# Interface mutations in a minibinder against a Fusobacterium acetyltransferase

Target acetyltransferase: MKEYILKNGKKLVIRLAEEKDAEGLLVHINQAGRETDFLGFGKEGYDKDIEDEKKYIKSFTPKNFMLVAVIDDEIIASCSIGAREERIRLKHMGNLGICVQKKAWGIGVGKYLMEYALEKAKEGGLTKVNLDVRIDNEKAIHLYEKFGFEKEGTIKKCLFIDGVYYDNYIMGREV

Starting minibinder, 66 residues: SEKAEERDIRRFGNMGQWERGLFHLRQRAEKGRPLSPRLAKLLREAESSDDLRAAFVAFERAVQES

Computed backbone of the complex, before any changes:
Amino acid sequence: MKEYILKNGKKLVIRLAEEKDAEGLLVHINQAGRETDFLGFGKEGYDKDIEDEKKYIKSFTPKNFMLVAVIDDEIIASCSIGAREERIRLKHMGNLGICVQKKAWGIGVGKYLMEYALEKAKEGGLTKVNLDVRIDNEKAIHLYEKFGFEKEGTIKKCLFIDGVYYDNYIMGREV
Amino acid sequence: SEKAEERDIRRFGNMGQWERGLFHLRQRAEKGRPLSPRLAKLLREAESSDDLRAAFVAFERAVQES
């Protein structure tokens, strides 16, 4: 677990997600989906997924886990590491997915999440971490480059959002 | 619903959380619930292939073409 005092004076906690976080994680992911696309859920869909989210959290391993960023008891960001542990030739590689709600932008949350995620990935025995990022997301690309990620490829038309196609970079770093 | 299930899996894929998406897809299949044709194909590809990113990219493109 890591604790920080943010620029706005609030306390940030970064830790592994726990089963008690299942509801808060679903709320967080739905809010983030509303901020970047139209894939939010109402209360009914939310209730149906809570038990499955608890099972997901219960399934964590040193190579497959999620971190939560908490301010005022609210999950405002998350970072996942996923690996194909059952694939002997691939189990050394992790995929990183980071999601920060707009209200938490510009106060260092993404940086602190990345630092702790890479630390946990190394501790879990991963030697390589990859991520996908939209080619037009300059702030995210700059952050990833500061953390030693390099562009490794481009996937064209990988996302279709509101009638518009977006391309992604595949970025990676050694751990 | 079928639409809701595809929407969730698309969200995980778009966020690079493919293992999370696969976990939830497996959970739904283990409960014996029917999957949409696109979700069923995604699950088959994810189980038979090393390349989970490629499976999710193909799934997203199939949704875009519908």

The site on the target includes helical residues around Ile29 and Tyr56, a strand surface bearing Ser80, Asn95 and Asp132, and loops that are hydrophobic (Phe38 to Phe41) or charged (Arg84 to Arg87). The binder has four helices, with a central loop joining helices 1 and 2.

Everything said here about binding, structures and outcomes alike, is computed rather than measured. Each mutant is compared with the parent sequence, the best design at that point, and its mutations are carried forward only where stated.

## Helix 2 and its flanking contacts

Trp18Phe/His24Phe is predicted to be strongly harmful. In helix 2 of the parent sequence, Trp18 lies against target Asn95 and Asp132, while His24 touches target Asp52 and hydrogen bonds to Glu53. The mutant has no reliable docked position. Phenylalanine lacks the ring nitrogens that may suit these polar surroundings, although neither mutation is tested alone.

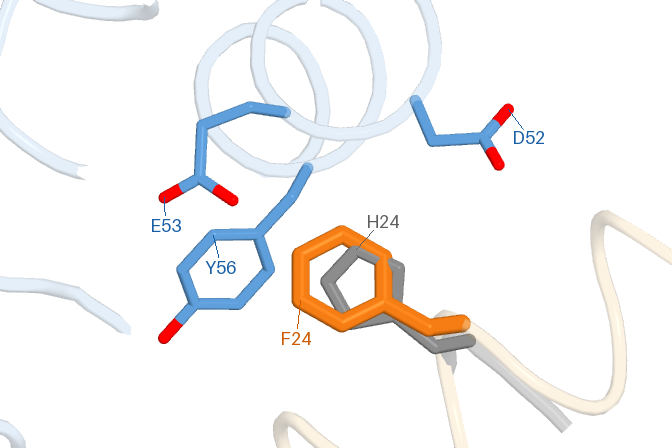
His24Phe beside target Asp52, Glu53 and Tyr56, with the old side chain gray, the new one orange and target residues blue. Here and below, any dashes link polar atoms that lie close in one sampled model; a bond that most other predictions lack is treated as absent in the text.

Met15Phe/Glu47Trp is predicted to be highly deleterious. Binder Met15, in helix 1, rests on target Ile29 and Cys99, and the backbone of binder Glu47, in helix 3, hydrogen bonds to target Arg87. The mutant cannot be placed with confidence, perhaps because a rigid ring fits poorly where flexible methionine sits.

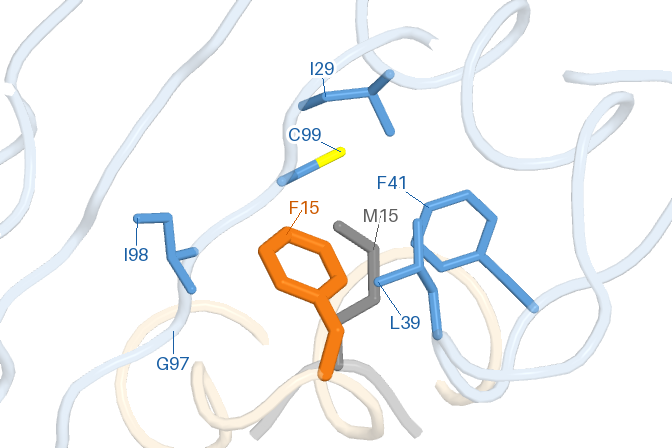
Met15Phe among target Ile29, Leu39, Phe41 and Cys99.

For Met15Phe/Phe23Ile, the predicted effect is severely harmful. Besides replacing Met15, it removes the helix 2 ring that lies along target Lys55, Tyr56 and Ser59, and no dependable complex emerges. Suspicion falls on Phe15, shared with the previous mutant, but its partners could also be responsible.

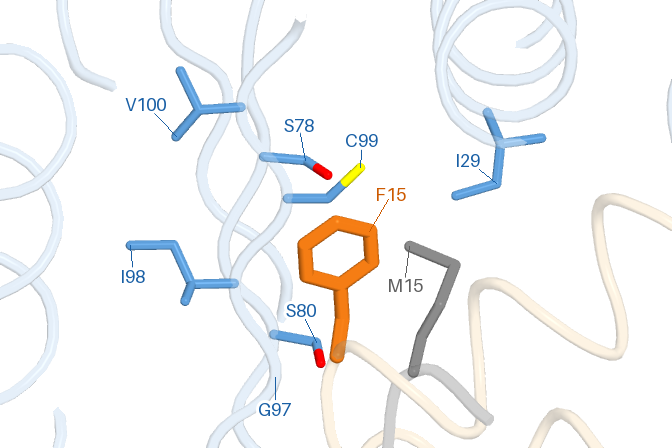
Met15Phe, overlaid on the parent pose, near target Ile29, Gly97 and Cys99.

Arg10Ala/Phe23Leu is predicted to be very deleterious. Binder Arg10, in helix 1, only grazes target Leu39 and Phe160, so the mutant's uncertain placement more plausibly reflects the loss of Phe23. Both leucine and isoleucine may be poor substitutes for a flat ring against target Tyr56.

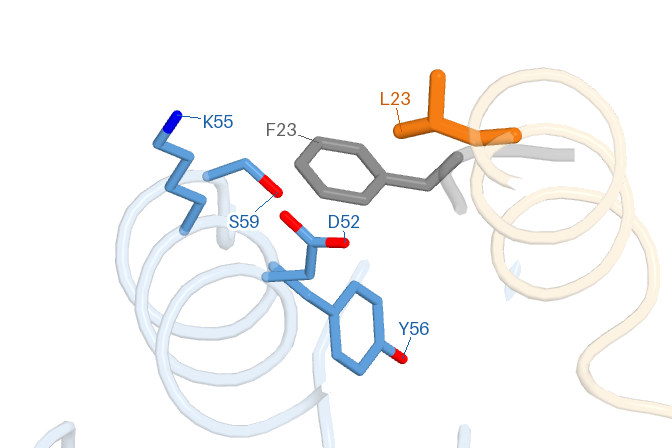
Phe23Leu, overlaid on the parent pose, beside target Lys55, Tyr56 and Ser59.

The pair Ala4Leu/Glu19Arg is predicted to be highly harmful. Binder Ala4, in helix 1, has no persistent contact, whereas Glu19, in helix 2, sits against target Gly82. An arginine there could be too large, or be repelled by nearby target Arg84, but the mutant's geometry is too uncertain to tell.

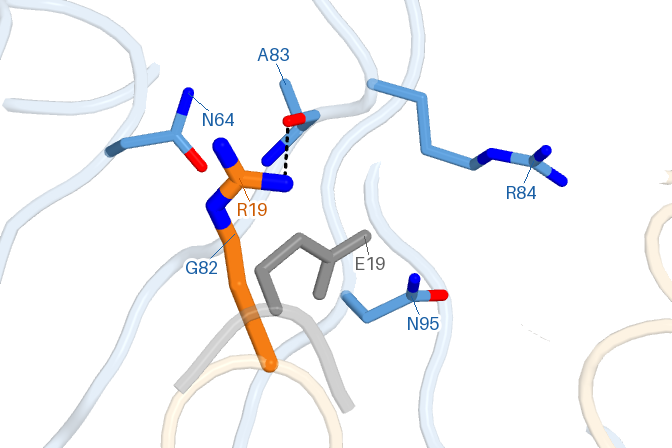
Glu19Arg near target Gly82, Arg84 and Asn95.

## Helices 3 and 4

Ser49Asn/Arg53Asn is predicted to be strongly deleterious. Binder Arg53, in helix 4, forms a salt bridge with target Asp132 and lies along Ile155 and Ile170. The shorter, neutral asparagine loses the bridge and scarcely reaches this surface. In the preceding binder loop, position 49 keeps its backbone hydrogen bond to target Arg84 but loses that to Arg87. These losses apparently outweigh a new contact between binder Asn14 and target Phe38.

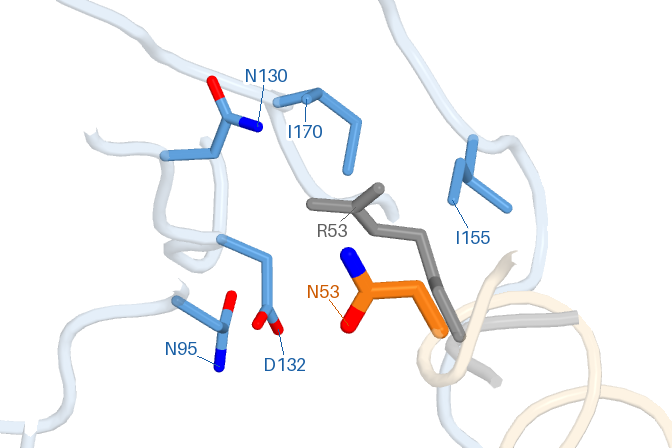
Arg53Asn facing target Asp132, Ile155 and Ile170.

Together, Glu47Phe/Glu60Asp are predicted to be very harmful. Binder Glu47 engages target Arg87 through its backbone, and binder Glu60, in helix 4, merely brushes target Cys158 and Phe160. The mutant has no well-defined binding mode, which these contacts do not explain.

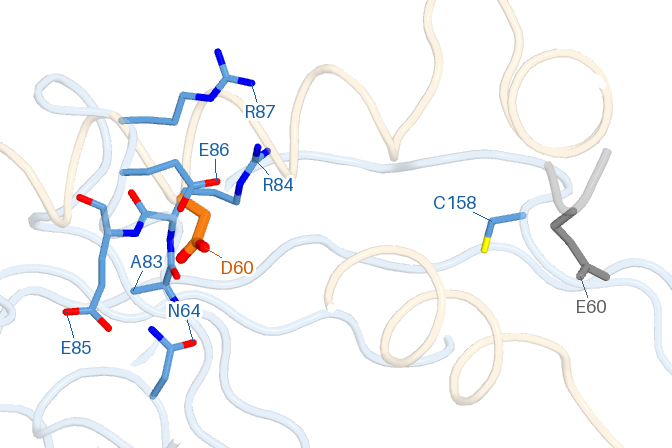
Glu60Asp, overlaid on the parent pose, with target Arg84, Arg87 and Cys158.

## The central loop and the start of helix 2

Asp8Glu/Gln17Leu is predicted to be severely deleterious. Binder Asp8, in helix 1, lies near the like-charged target Asp49, and glutamate retains that charge. Binder Gln17, in the central loop, contacts target Ser80, whose hydroxyl may suit an amide better than leucine. No trustworthy pose is available to check this.

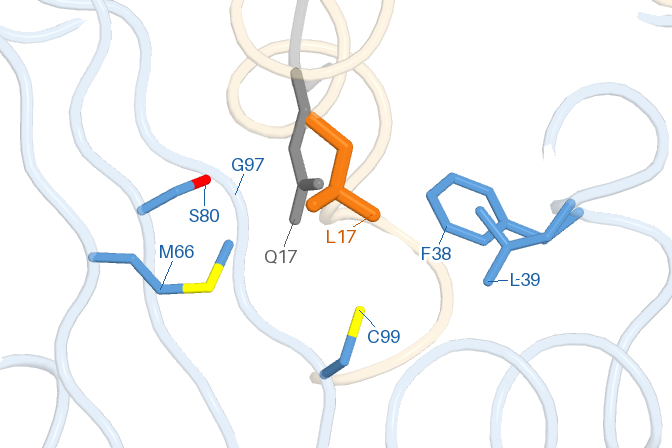
Gln17Leu near target Met66, Ser80 and Gly97.

The prediction for Lys3Glu/Glu19Phe is a strongly harmful effect. Binder position 3, in helix 1, has no lasting contact in either form. Phe19 extends beyond target Gly82 to Ala83, Arg84 and Asn95, but the binder shifts, and its Met15 leaves target Ile29 and Cys99 for Asn95 and Asp132. The extra local contact seems to cost a hydrophobic anchor, and bulk at position 19 could explain the arginine result too.

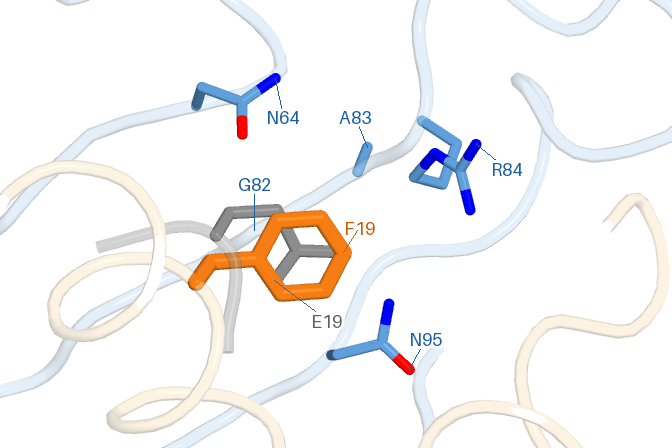
Glu19Phe beside target Gly82, Ala83, Arg84 and Asn95.

Ala4Met/Arg20Tyr is predicted to be highly deleterious. Binder Ala4 has no stable partner, but Arg20, in helix 2, forms a salt bridge with target Glu53 and leans on Tyr56 and Met66. Tyrosine cannot supply that charge, which may be why the mutant finds no convincing position.

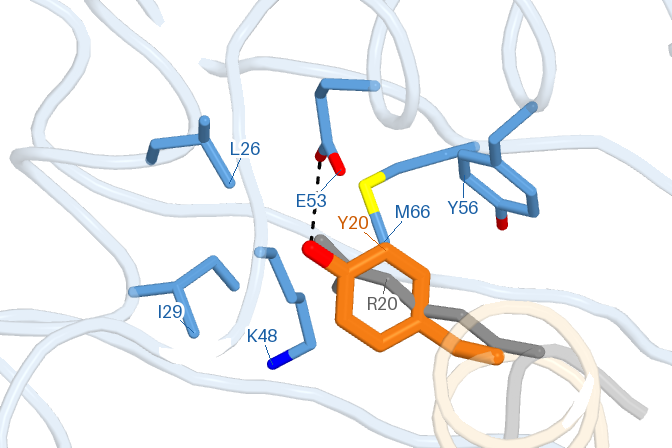
Arg20Tyr among target Glu53, Tyr56 and Met66.

## Helix 1, the central loop and helix 4

Arg11Ala/Asn14Met is predicted to be beneficial, and this mutant becomes the parent sequence. In helix 1, Arg11 hydrogen bonds to target Asn30 and contacts Leu39 and Phe41; alanine instead meets target Ile29 and Phe38. Met14 keeps the contact with target Leu159 and adds Phe38. Binder Ser1, Arg7 and Phe12 also gain contacts with target Glu44, Gly40 and Phe41, respectively. A less polar helix face probably suits this hydrophobic patch, though the credit cannot be divided between the mutations.

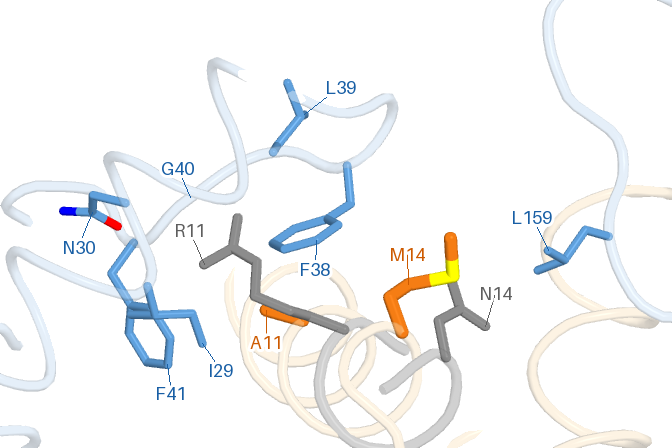
Arg11Ala/Asn14Met with target Ile29, Asn30, Phe38 and Leu159.

Gln17Asn/Leu52Tyr is predicted to be very harmful. In the current parent sequence, Gln17 lies on target Ser80 and Gly97 and hydrogen bonds to Ser78 and the Gly97 backbone. Asparagine, one methylene shorter, bonds to Ser80 instead. Binder position 52, in helix 4, touches target Arg84 either way, so lost reach at 17 is the likelier cause. A new salt bridge from binder Glu19 to target Arg84 does not compensate.

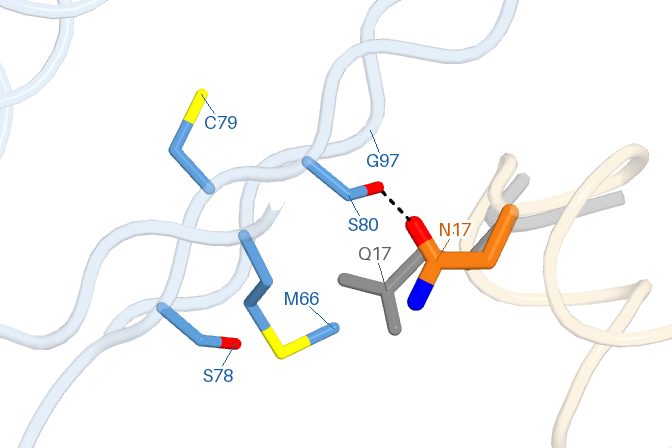
Gln17Asn beside target Ser78, Ser80 and Gly97.

Arg7Met/Gln27Ala is predicted to be helpful, and both mutations are carried forward. In helix 1, Met7 gives up arginine's hydrogen bond to the backbone of target Gly40, keeps Leu39 and adds Phe41, plausibly a good match for this nonpolar loop. Position 27, in helix 2, contacts target Asp52 before and after. Binder Glu5 gains a salt bridge with target Lys48, while binder Ala11 loses target Phe38, among other changes, so the benefit may be distributed.

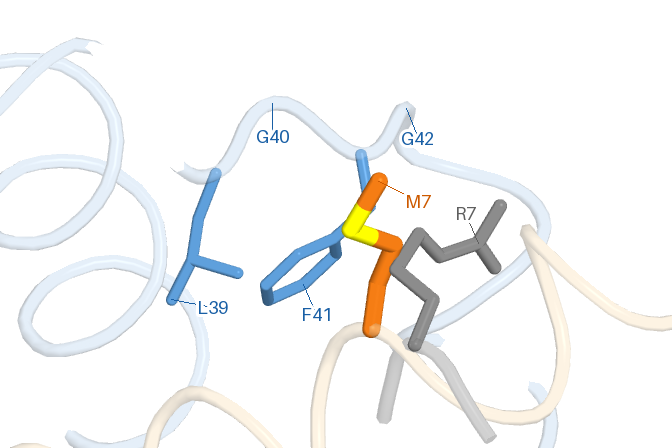
Arg7Met beside target Leu39, Gly40 and Phe41.

With Gly16Gln/Leu52Arg, the predicted effect is strongly deleterious. The backbone of binder Gly16, in the central loop, hydrogen bonds to target Asn95, and binder Leu52 rests against target Arg84. The mutant's placement is unresolved. A side chain at 16 could crowd the loop, and arginine at 52 could bring positive charges together.

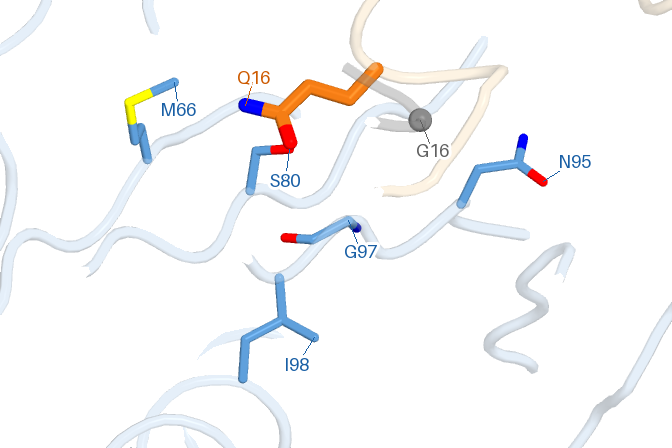
Gly16Gln near target Ser80, Asn95 and Gly97.

Arg10Val/Gln17His is predicted to be severely harmful. Binder position 10 stays at the margin of the interface. His17 remains against target Ser80 and Gly97 and hydrogen bonds to Ser80, but lacks glutamine's bonds to Ser78 and the Gly97 backbone. As with asparagine, polarity alone appears insufficient. Binder Met14 also loses target Leu159.

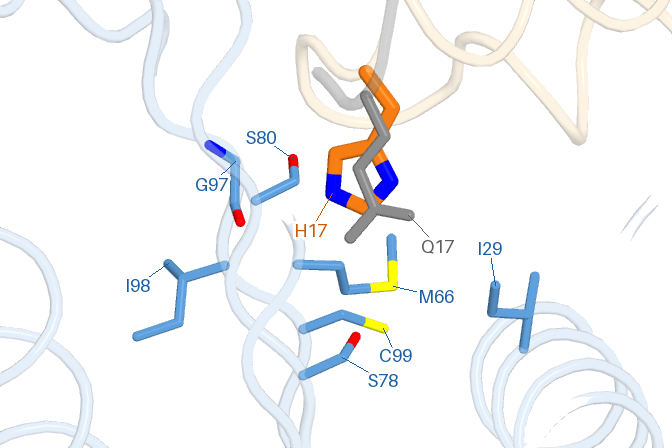
Gln17His among target Met66, Ser78, Ser80 and Gly97.

The combination Gln17Met/Arg20Met is predicted to be highly deleterious. Binder Met17 only skims the strand surface, without glutamine's hydrogen bonds. Met20 retains target Tyr56 and Met66 and adds Ile29, but forfeits the salt bridge with Glu53. Long, flexible side chains seem unable to stand in for these polar interactions.

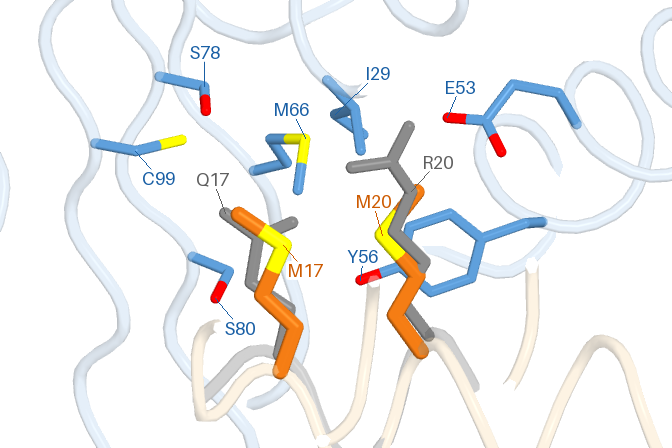
Gln17Met/Arg20Met with target Glu53, Tyr56, Ser78 and Ser80.

Ala11Leu/Val57Leu is predicted to be beneficial and is retained. Binder Ala11 now makes only glancing contact with target Ile29, Leu39 and Phe41, whereas leucine settles against Ile29 and Asn30. In helix 4, Leu57 meets target Ile155 and Cys158, as valine does. Better filling of the space at position 11 is a reasonable inference, although Leu57 may contribute.

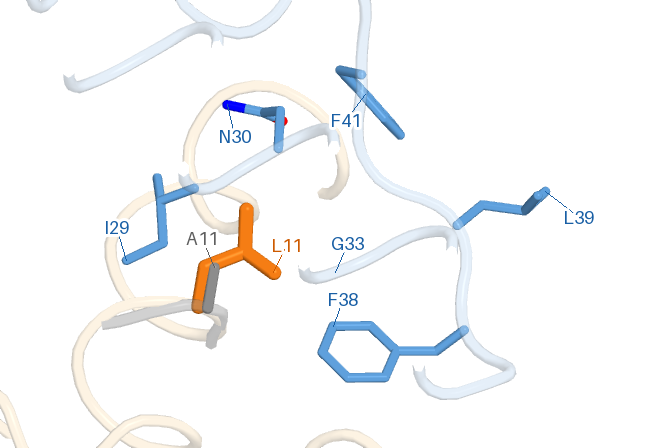
Ala11Leu near target Ile29, Asn30 and Phe38.

## The whole interface

The best design of the series carries Arg7Met/Arg11Leu/Asn14Met/Gln27Ala/Val57Leu. Together these mutations are predicted to be strongly beneficial relative to the start, and the interface is modelled with confidence.

Its sequence is: SEKAEEMDIRLFGMMGQWERGLFHLRARAEKGRPLSPRLAKLLREAESSDDLRAAFLAFERAVQES

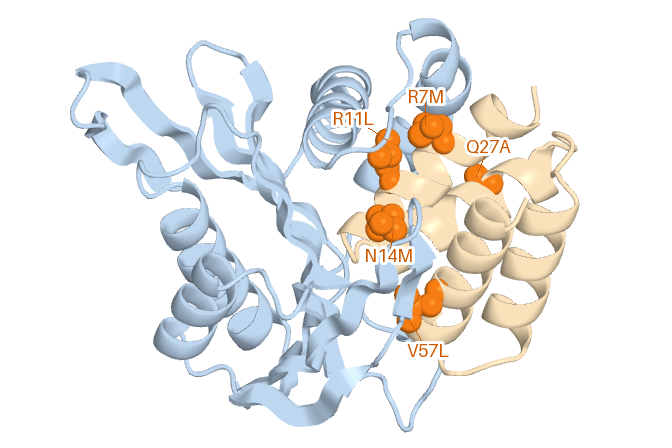
The final complex, with the target pale blue, the binder pale orange and side chains that differ from the start as orange spheres.

The predictions favor a nonpolar face on binder helix 1, with Met7, Leu11, Met14 and Met15 covering target Ile29, Phe38, Leu39, Phe41, Cys99 and Leu159. They also accommodate binder Ala27 beside target Asp52, and binder Leu57 against target Ile155.

Elsewhere they favor keeping specific chemistry: glycine at binder position 16, glutamine at 17 to reach target Ser78 and Gly97, and arginines at 20 and 53 to pair with target Glu53 and Asp132. The rings of binder Trp18, Phe23 and His24 also appear worth preserving. The predictions argue against bulkier residues at 15, 16 or 19, and against trading these salt bridges and hydrogen bonds for extra nonpolar contact. Because all mutations come in pairs, each single-position preference remains an inference.